An arginine stands at the start of a short helix, directly after another arginine in the preceding loop. This positively charged spot belongs to the target, the plasmid maintenance system antidote protein VapI from Micrococcales, and the binder is a 92-residue minibinder. All structures here are computed, and every reported effect rests on how a predicted interface is rated, with nothing measured.

Target sequence: MPNRNGSTLLDRTVAGEVRAEIARHRDVSVSHIAEALDIRRATLSARLNGHVPFSPSLLSDVAQLLGTSASALTARAEALIANSDRASA

Starting binder: SYKETEYFGDDVDDYKLTTELEKDKNGNPYYAVTMIATDKKTGKKHKVTAKLDANDPNVKKKYQETILRQMETLEDLFEKGAPEGTEVTLQQ

Co-folded model of the target and the binder:
Amino acid sequence: MPNRNGSTLLDRTVAGEVRAEIARHRDVSVSHIAEALDIRRATLSARLNGHVPFSPSLLSDVAQLLGTSASALTARAEALIANSDRASA
Amino acid sequence: SYKETEYFGDDVDDYKLTTELEKDKNGNPYYAVTMIATDKKTGKKHKVTAKLDANDPNVKKKYQETILRQMETLEDLFEKGAPEGTEVTLQQ
């Protein structure tokens, strides 16, 4: 049953961590990443907005461009979920 | 119903995705999925809609595929410079 985009909370939280990491790199844009990986911008944007889960390989490729790793980003997302049991505001 | 505002990248203003559970005339439930985005370069706004059978056992996968197709369609509309207010309806 799709609520909110059809993705899991973890998938959406991973996407948020990727977006945050992109924001830390003022010289990097979504269009730049898509071009560097030879994929459509829409392919990447759908994952970044949490509508479609990142595959492990795509997450790894994006993370490497950002100077980090898929495992680091996933771990950050899992920690955020573990810490944010508070009710939705 | 659900309404979300999403970041869409540096070439397109944030898009808005709305997903509503509705019923047709015969009482059959469907998801009405609407995506609206504004091209940052031109200010033009476009809309892509789809309906998904809510009783389809594959609806979760089809929902994800539909959103990808909506975003691809918007990207194509922006690249070709489609007229302001262009609307596209996707088939399942």
């Amino acid at each position: 049953m799709p609520n909110r985009n059809g993705s899991t909370l973890l998938d959406r939280t991973v996407a948020g961590e990727v977006r945050a990491e992109i924001a830390r790199h003022r010289d990097v844009s979504v269009s730049h990443i898509a071009e560097a990986l030879d994929i459509r911008r829409a392919t990447l944007s759908a994952r970044l907005n949490g509508h479609v889960p990142f595959s492990p390989s795509l997450l790894s490729d994006v993370a490497q461009l950002l100077g980090t790793s898929a495992s680091a980003l996933t771990a950050r997302a899992e920690a955020l979920i573990a810490n944010s049991d508070r009710a939705s505001a | 119903s659900y309404k979300e505002t999403e970041y869409f990248g540096d070439d397109v203003d944030d898009y808005k995705l709305t997903t509503e559970l509705e019923k047709d005339k015969n009482g059959n439930p469907y998801y009405a999925v609407t995506m609206i985005a504004t091209d940052k370069k031109t200010g033009k706004k476009h809309k892509v809609t789809a309906k998904l059978d809510a009783n389809d056992p594959n609806v979760k996968k089809k929902y994800q595929e539909t959103i990808l197709r909506q975003m691809e369609t918007l990207e194509d509309l922006f690249e070709k410079g489609a007229p302001e207010g262009t609307e596209v309806t996707l088939q399942q």

The arginine is the target's R41. In the starting model, the binder's first helix runs from the target's N-terminal tail to R40 and R41, where binder E75 and D76 form salt bridges with R40. The binder's strands meet target N49 and H51, and one of its loops reaches S31. Each variant carries one mutation and is compared with the reference, the best design so far.

## Variant 1: position 60

Computationally, the binder carrying K to Q at position 60 binds more favorably than the reference. In the binder's helix, K60 only grazes target G6. Q60 rests against target P2 and N3 and hydrogen bonds to the N3 backbone, while binder L17 picks up target R4. A neutral amide may suit this arginine-bearing tail better than another positive charge. The mutation is carried forward.

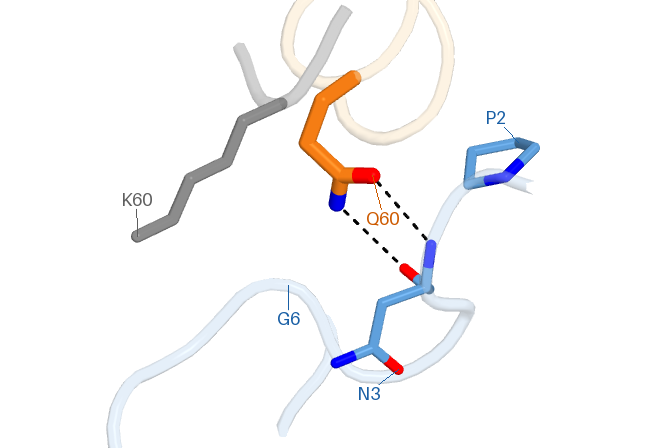
K to Q at position 60 beside target P2, N3 and G6, with the old side chain gray, the new one orange and target residues blue. Here and below, any dashes link polar atoms that lie close in one sampled model; a bond that most other predictions lack is treated as absent in the text.

## Variant 2: position 21

As a variant of the reference, L to K at position 21 is predicted to be a far weaker binder. L21, on the second strand, has only a slight contact with target M1, and with lysine the model cannot place the binder reliably. So small a contact does not explain the loss; leucine may instead support the binder's own fold.

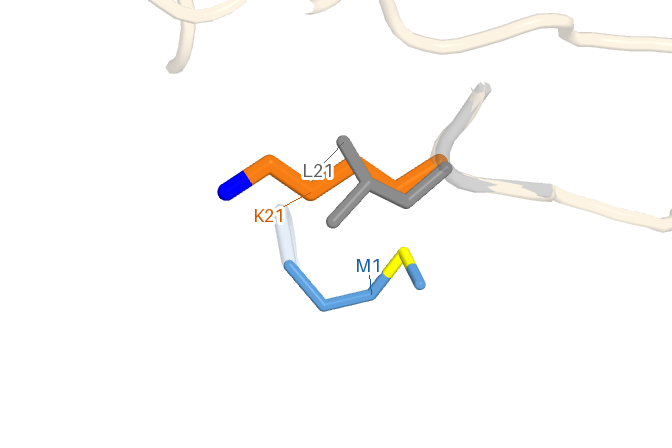
L to K at position 21 near target M1, with the variant laid onto the earlier pose.

## Variant 3: position 64

Q to K at position 64 versus the reference, in predicted binding: a large advantage to the reference. Q64, in the helix, lies against target G6 and hydrogen bonds to its backbone. Lysine yields no dependable arrangement of the complex. Glutamine can both donate and accept hydrogen bonds without adding charge, which may matter here.

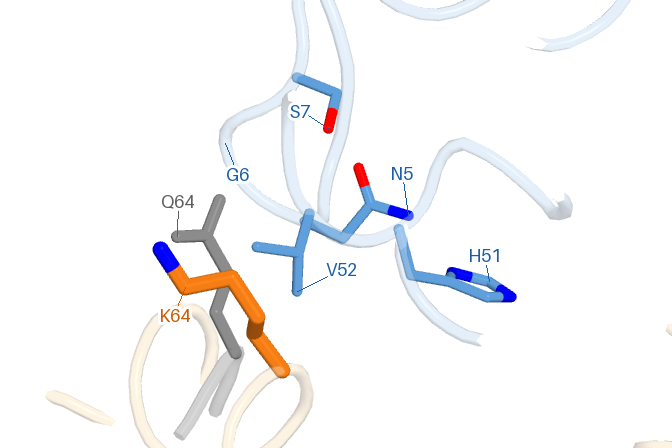
Q to K at position 64 with target N5, G6, S7, H51 and V52.

## Variant 4: position 68

In the model, the binder with L to E at position 68 compares favorably with the reference. L68 sits in the helix, only brushing target A42, T43, A46 and R47. E68 forms a salt bridge with R47, hydrogen bonds to T43 and packs against A46, and binder M71 adds a contact with A42. The carboxylate appears to use polar partners that leucine cannot. This mutation joins Q60 in the reference.

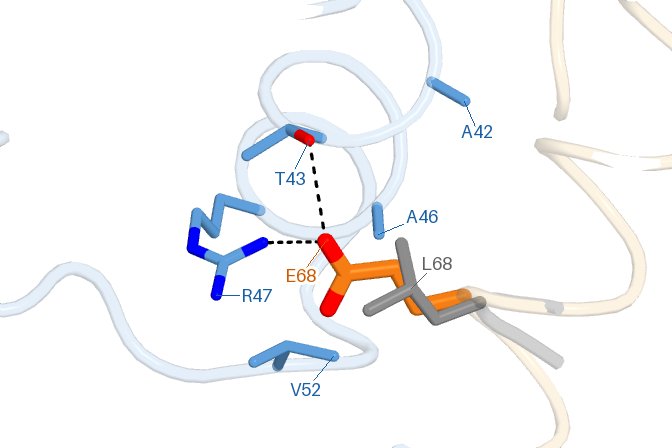
L to E at position 68 with target A42, T43, A46, R47 and V52.

## Variant 5: position 17

L to M at position 17 gives a variant expected to bind about as well as the reference. On the second strand, L17 makes glancing contact with target R4 and H51. M17 settles against R4, as does binder I67, with no clear benefit. Either hydrophobic side chain seems adequate, and leucine stays.

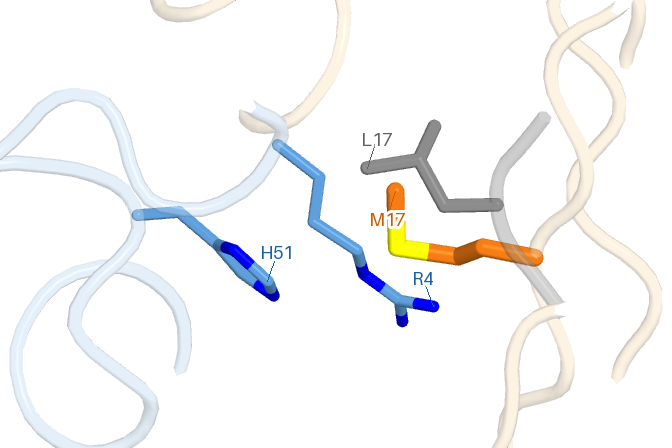
L to M at position 17 with target R4 and H51.

## Variant 6: position 12

V to E at position 12 against the reference, in computed binding: a large advantage to the variant. V12, in the binder's loop, has no lasting target contact, whereas E12 lies against target R41. The pose also shifts. Binder Y2 now engages target M1 and P2, while the hydrogen bonds from binder Y15 to H51 and from E68 to T43 disappear, as does the Y63 contact with P2.

Extra negative charge near R41 plausibly favors the new arrangement, although E12 itself shows no salt bridge and the gain may be spread across the interface. The reference now carries E12, Q60 and E68.

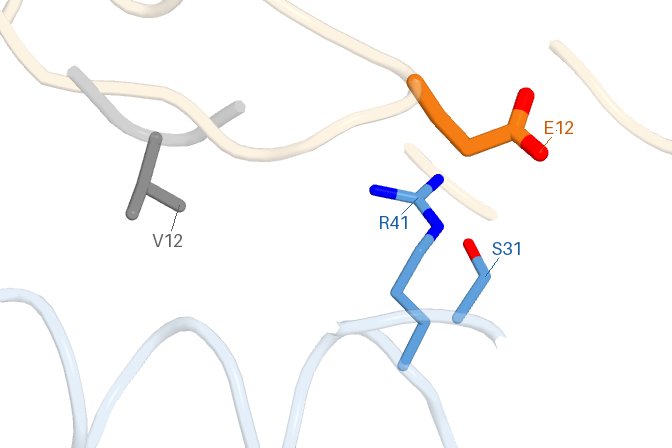
V to E at position 12 with target S31 and R41, the old binder laid onto the new pose.

## Variant 7: position 8

By prediction, the binder carrying F to N at position 8 binds less favorably than the reference. F8, on the first strand, packs against target N49, while the smaller asparagine hardly reaches N49 or R41. Binder Y2 and E4 also lose their hydrogen bonds to the target M1 backbone, and new contacts from E12 and Q60 do not compensate. The broad ring probably helps seat this strand.

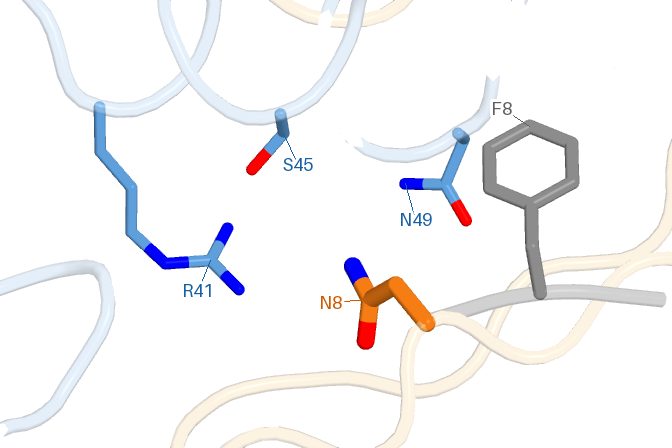
F to N at position 8 with target R41, S45 and N49.

## Variant 8: position 63

With Y to D at position 63, the variant is modelled as a much weaker binder than the reference. Y63 projects from the helix onto target M1; with aspartate, no trustworthy pose emerges. A short, charged side chain is likely a poor replacement for a ring beside methionine, and may also disturb the binder's own packing.

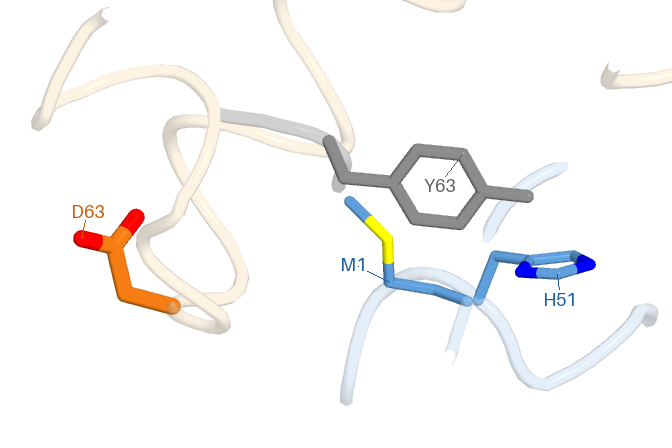
Y to D at position 63 with target M1 and H51, the variant laid onto the earlier pose.

## Variant 9: position 11

D to Y at position 11 versus the reference: predicted binding favors the reference. From the loop, D11 nestles against target S29 and S31, hydrogen bonding to the S31 side chain and the backbone of V30 and S31. This resembles a helix cap, in which a small carboxylate accepts bonds from exposed backbone amides. Tyrosine gives this up and merely skims target A23. Binder E12 gains bonds to S31 and R41, evidently too little to make up the loss.

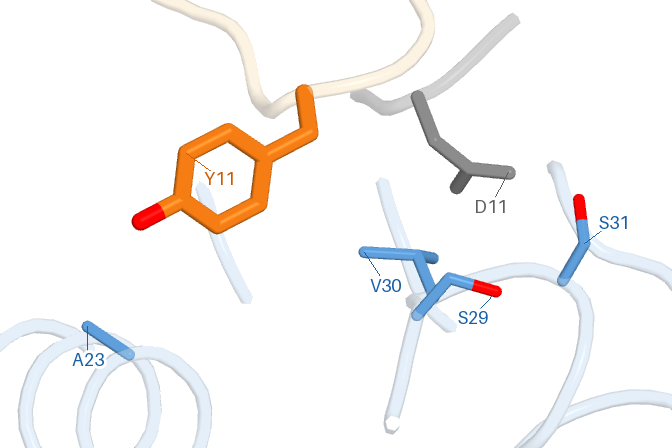
D to Y at position 11 with target A23, S29, V30 and S31.

## Variant 10: position 13

Computationally, the binder with D to G at position 13 binds comparably to the reference. D13, on the second strand, forms a salt bridge with target R41, and glycine keeps no regular contact. Binder M71 meanwhile moves from target S45 and A46 to A42. The bridge may be dispensable because binder D10 and E12 also flank R41. The reference keeps D13.

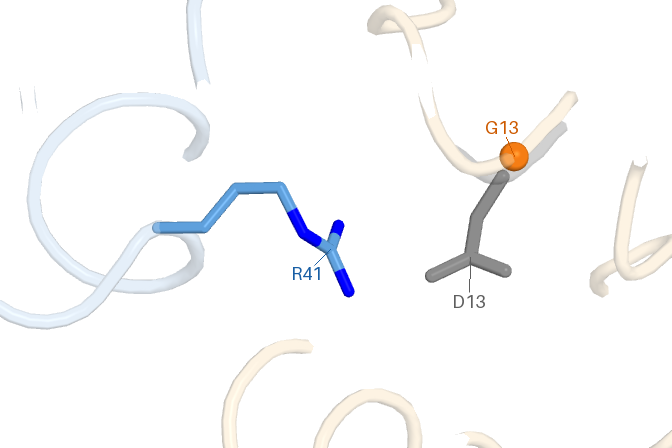
D to G at position 13 with target R41.

## Variant 11: position 71

As a variant of the reference, M to E at position 71 is expected to bind far more weakly. M71 reaches from the helix onto target S45 and A46. With glutamate the pose shifts, position 71 has no stable partner, and binder D11 stops packing against target S31. This small, uncharged patch seems to need a nonpolar cover, even with arginines nearby.

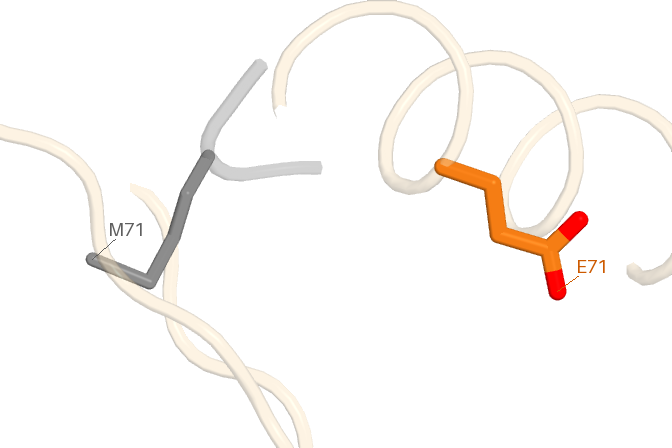
M to E at position 71, the old binder laid onto the new pose, with no target residue near enough to draw.

## Variant 12: position 75

E to Y at position 75 against the reference, in modelled binding: the reference leads by a wide margin. E75, in the helix, forms a salt bridge with target R40, hydrogen bonds to the R41 backbone and touches A42. Tyrosine only leans on R41, and binder E72 loses its backbone hydrogen bond to R40. Binder E12 gains bonds to S31 and R41, yet the carboxylate at 75 looks hard to replace, probably because it satisfies both a charge and a backbone amide.

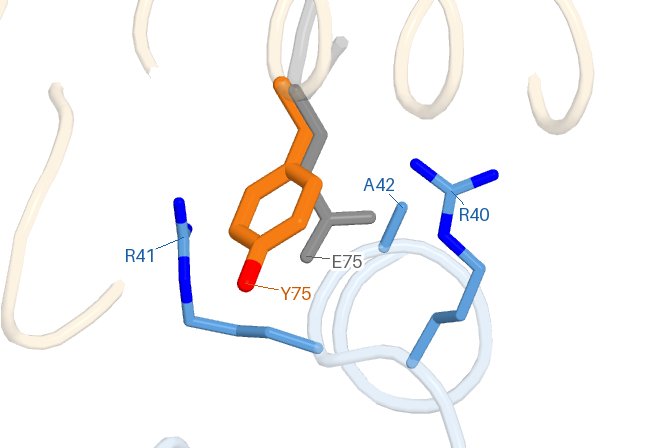
E to Y at position 75 with target R40, R41 and A42.

## Variant 13: position 10

In the prediction, the binder carrying D to Y at position 10 compares unfavorably with the reference. D10, in the loop, packs against target V30 and R41, with a salt bridge to R41 and a hydrogen bond to S45. Y10 spreads over V30, S45, L48 and N49 and makes backbone-mediated hydrogen bonds with R41 and N49. Binder D11 picks up a bridge to R41 but loses its S29 contact, and E12 leaves R41. Wider coverage apparently counts for less than the aspartate's compact polar fit.

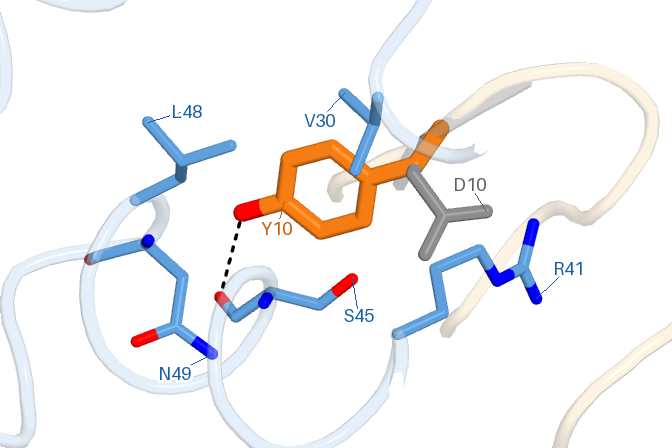
D to Y at position 10 with target V30, R41, S45, L48 and N49.

## Variant 14: position 67

I to V at position 67 makes a variant predicted to be about as effective as the reference. Both side chains extend from the helix to pack on target H51, and binder E12 adds a hydrogen bond to S31. The shorter branched residue seems sufficient, but with no clear gain, isoleucine stays.

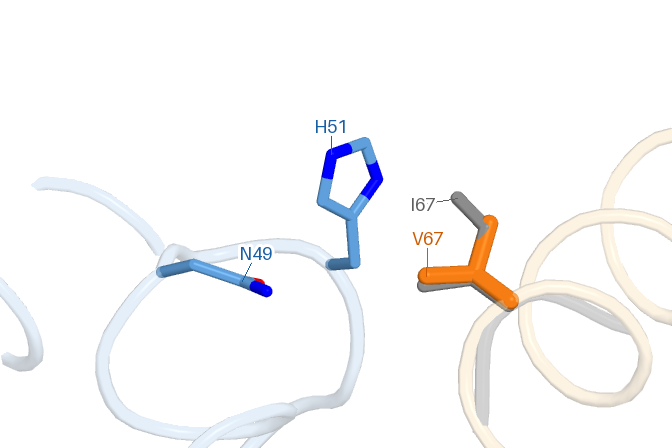
I to V at position 67 with target N49 and H51.

## Variant 15: position 63

Y to W at position 63 versus the reference, in computed binding: roughly a tie. Tryptophan keeps the tyrosine's contact with target M1 and extends to R4 and H51, while binder Q64 gains a hydrogen bond to the H51 backbone. Taken with the aspartate variant, this suggests that a large ring matters here and further bulk adds little. Tyrosine is retained.

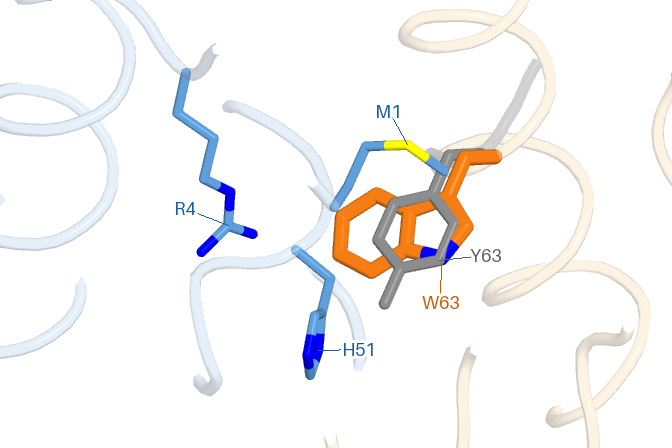
Y to W at position 63 with target M1, R4 and H51.

## Variant 16: position 64

In the model, the binder with Q to M at position 64 binds far less favorably than the reference. In the current pose, Q64 only skirts target H51, V52 and P53. M64 packs against R4, S7 and P53, but the target's tail is held differently: binder Y2 and E4 lose their hold on M1, while Y31 bonds to its backbone. Since lysine also fares badly, glutamine may be the better fit beside the tail, though its light contacts leave the reason uncertain.

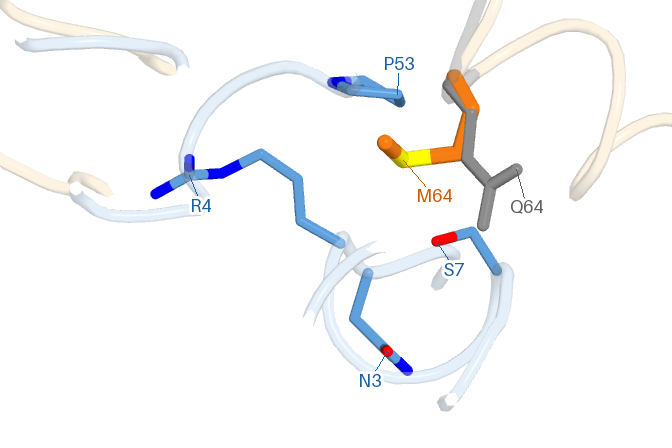
Q to M at position 64 with target N3, R4, S7 and P53, the old binder laid onto the new pose.

## What the predictions favor

The best design combines V to E at position 12, K to Q at position 60 and L to E at position 68. It has a confidently modelled interface and is predicted to bind far better than the starting binder.

Final binder: SYKETEYFGDDEDDYKLTTELEKDKNGNPYYAVTMIATDKKTGKKHKVTAKLDANDPNVQKKYQETIERQMETLEDLFEKGAPEGTEVTLQQ

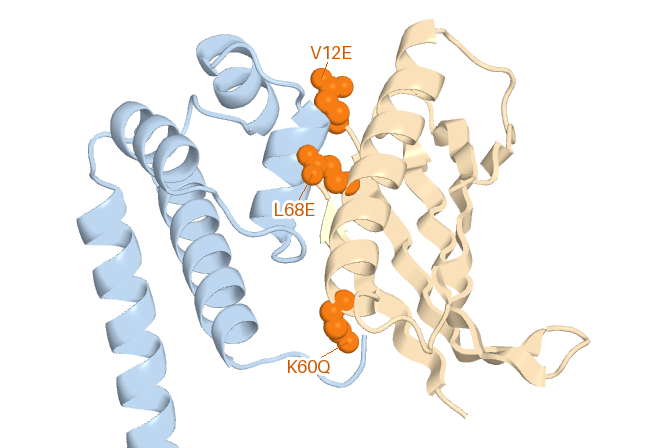
The whole final complex, with the target pale blue, the binder pale orange and the side chains that differ from the start as orange spheres.

The predictions favor acidic side chains facing the target's arginines: binder E75 at R40, D10 and E12 at R41, and E68 at R47. Binder D11 supplies a small hydrogen bond acceptor at target V30 and S31. The salt bridge from binder D13 appears optional.

Between these anchors, the models prefer nonpolar surface: binder M71 on target S45 and A46, F8 on N49, isoleucine or valine at 67 on H51, and tyrosine or tryptophan at 63 on M1. Near the target's tail, they favor glutamine at binder positions 60 and 64, and accept leucine or methionine at 17.

The changes to avoid, by these predictions, are tyrosine in place of the acids at 10, 11 or 75, acids at 63 or 71, asparagine at 8, lysine at 21, and lysine or methionine at 64. Touching more of the target is no assurance of better predicted binding; matching each patch's charge and polarity is the more useful guide.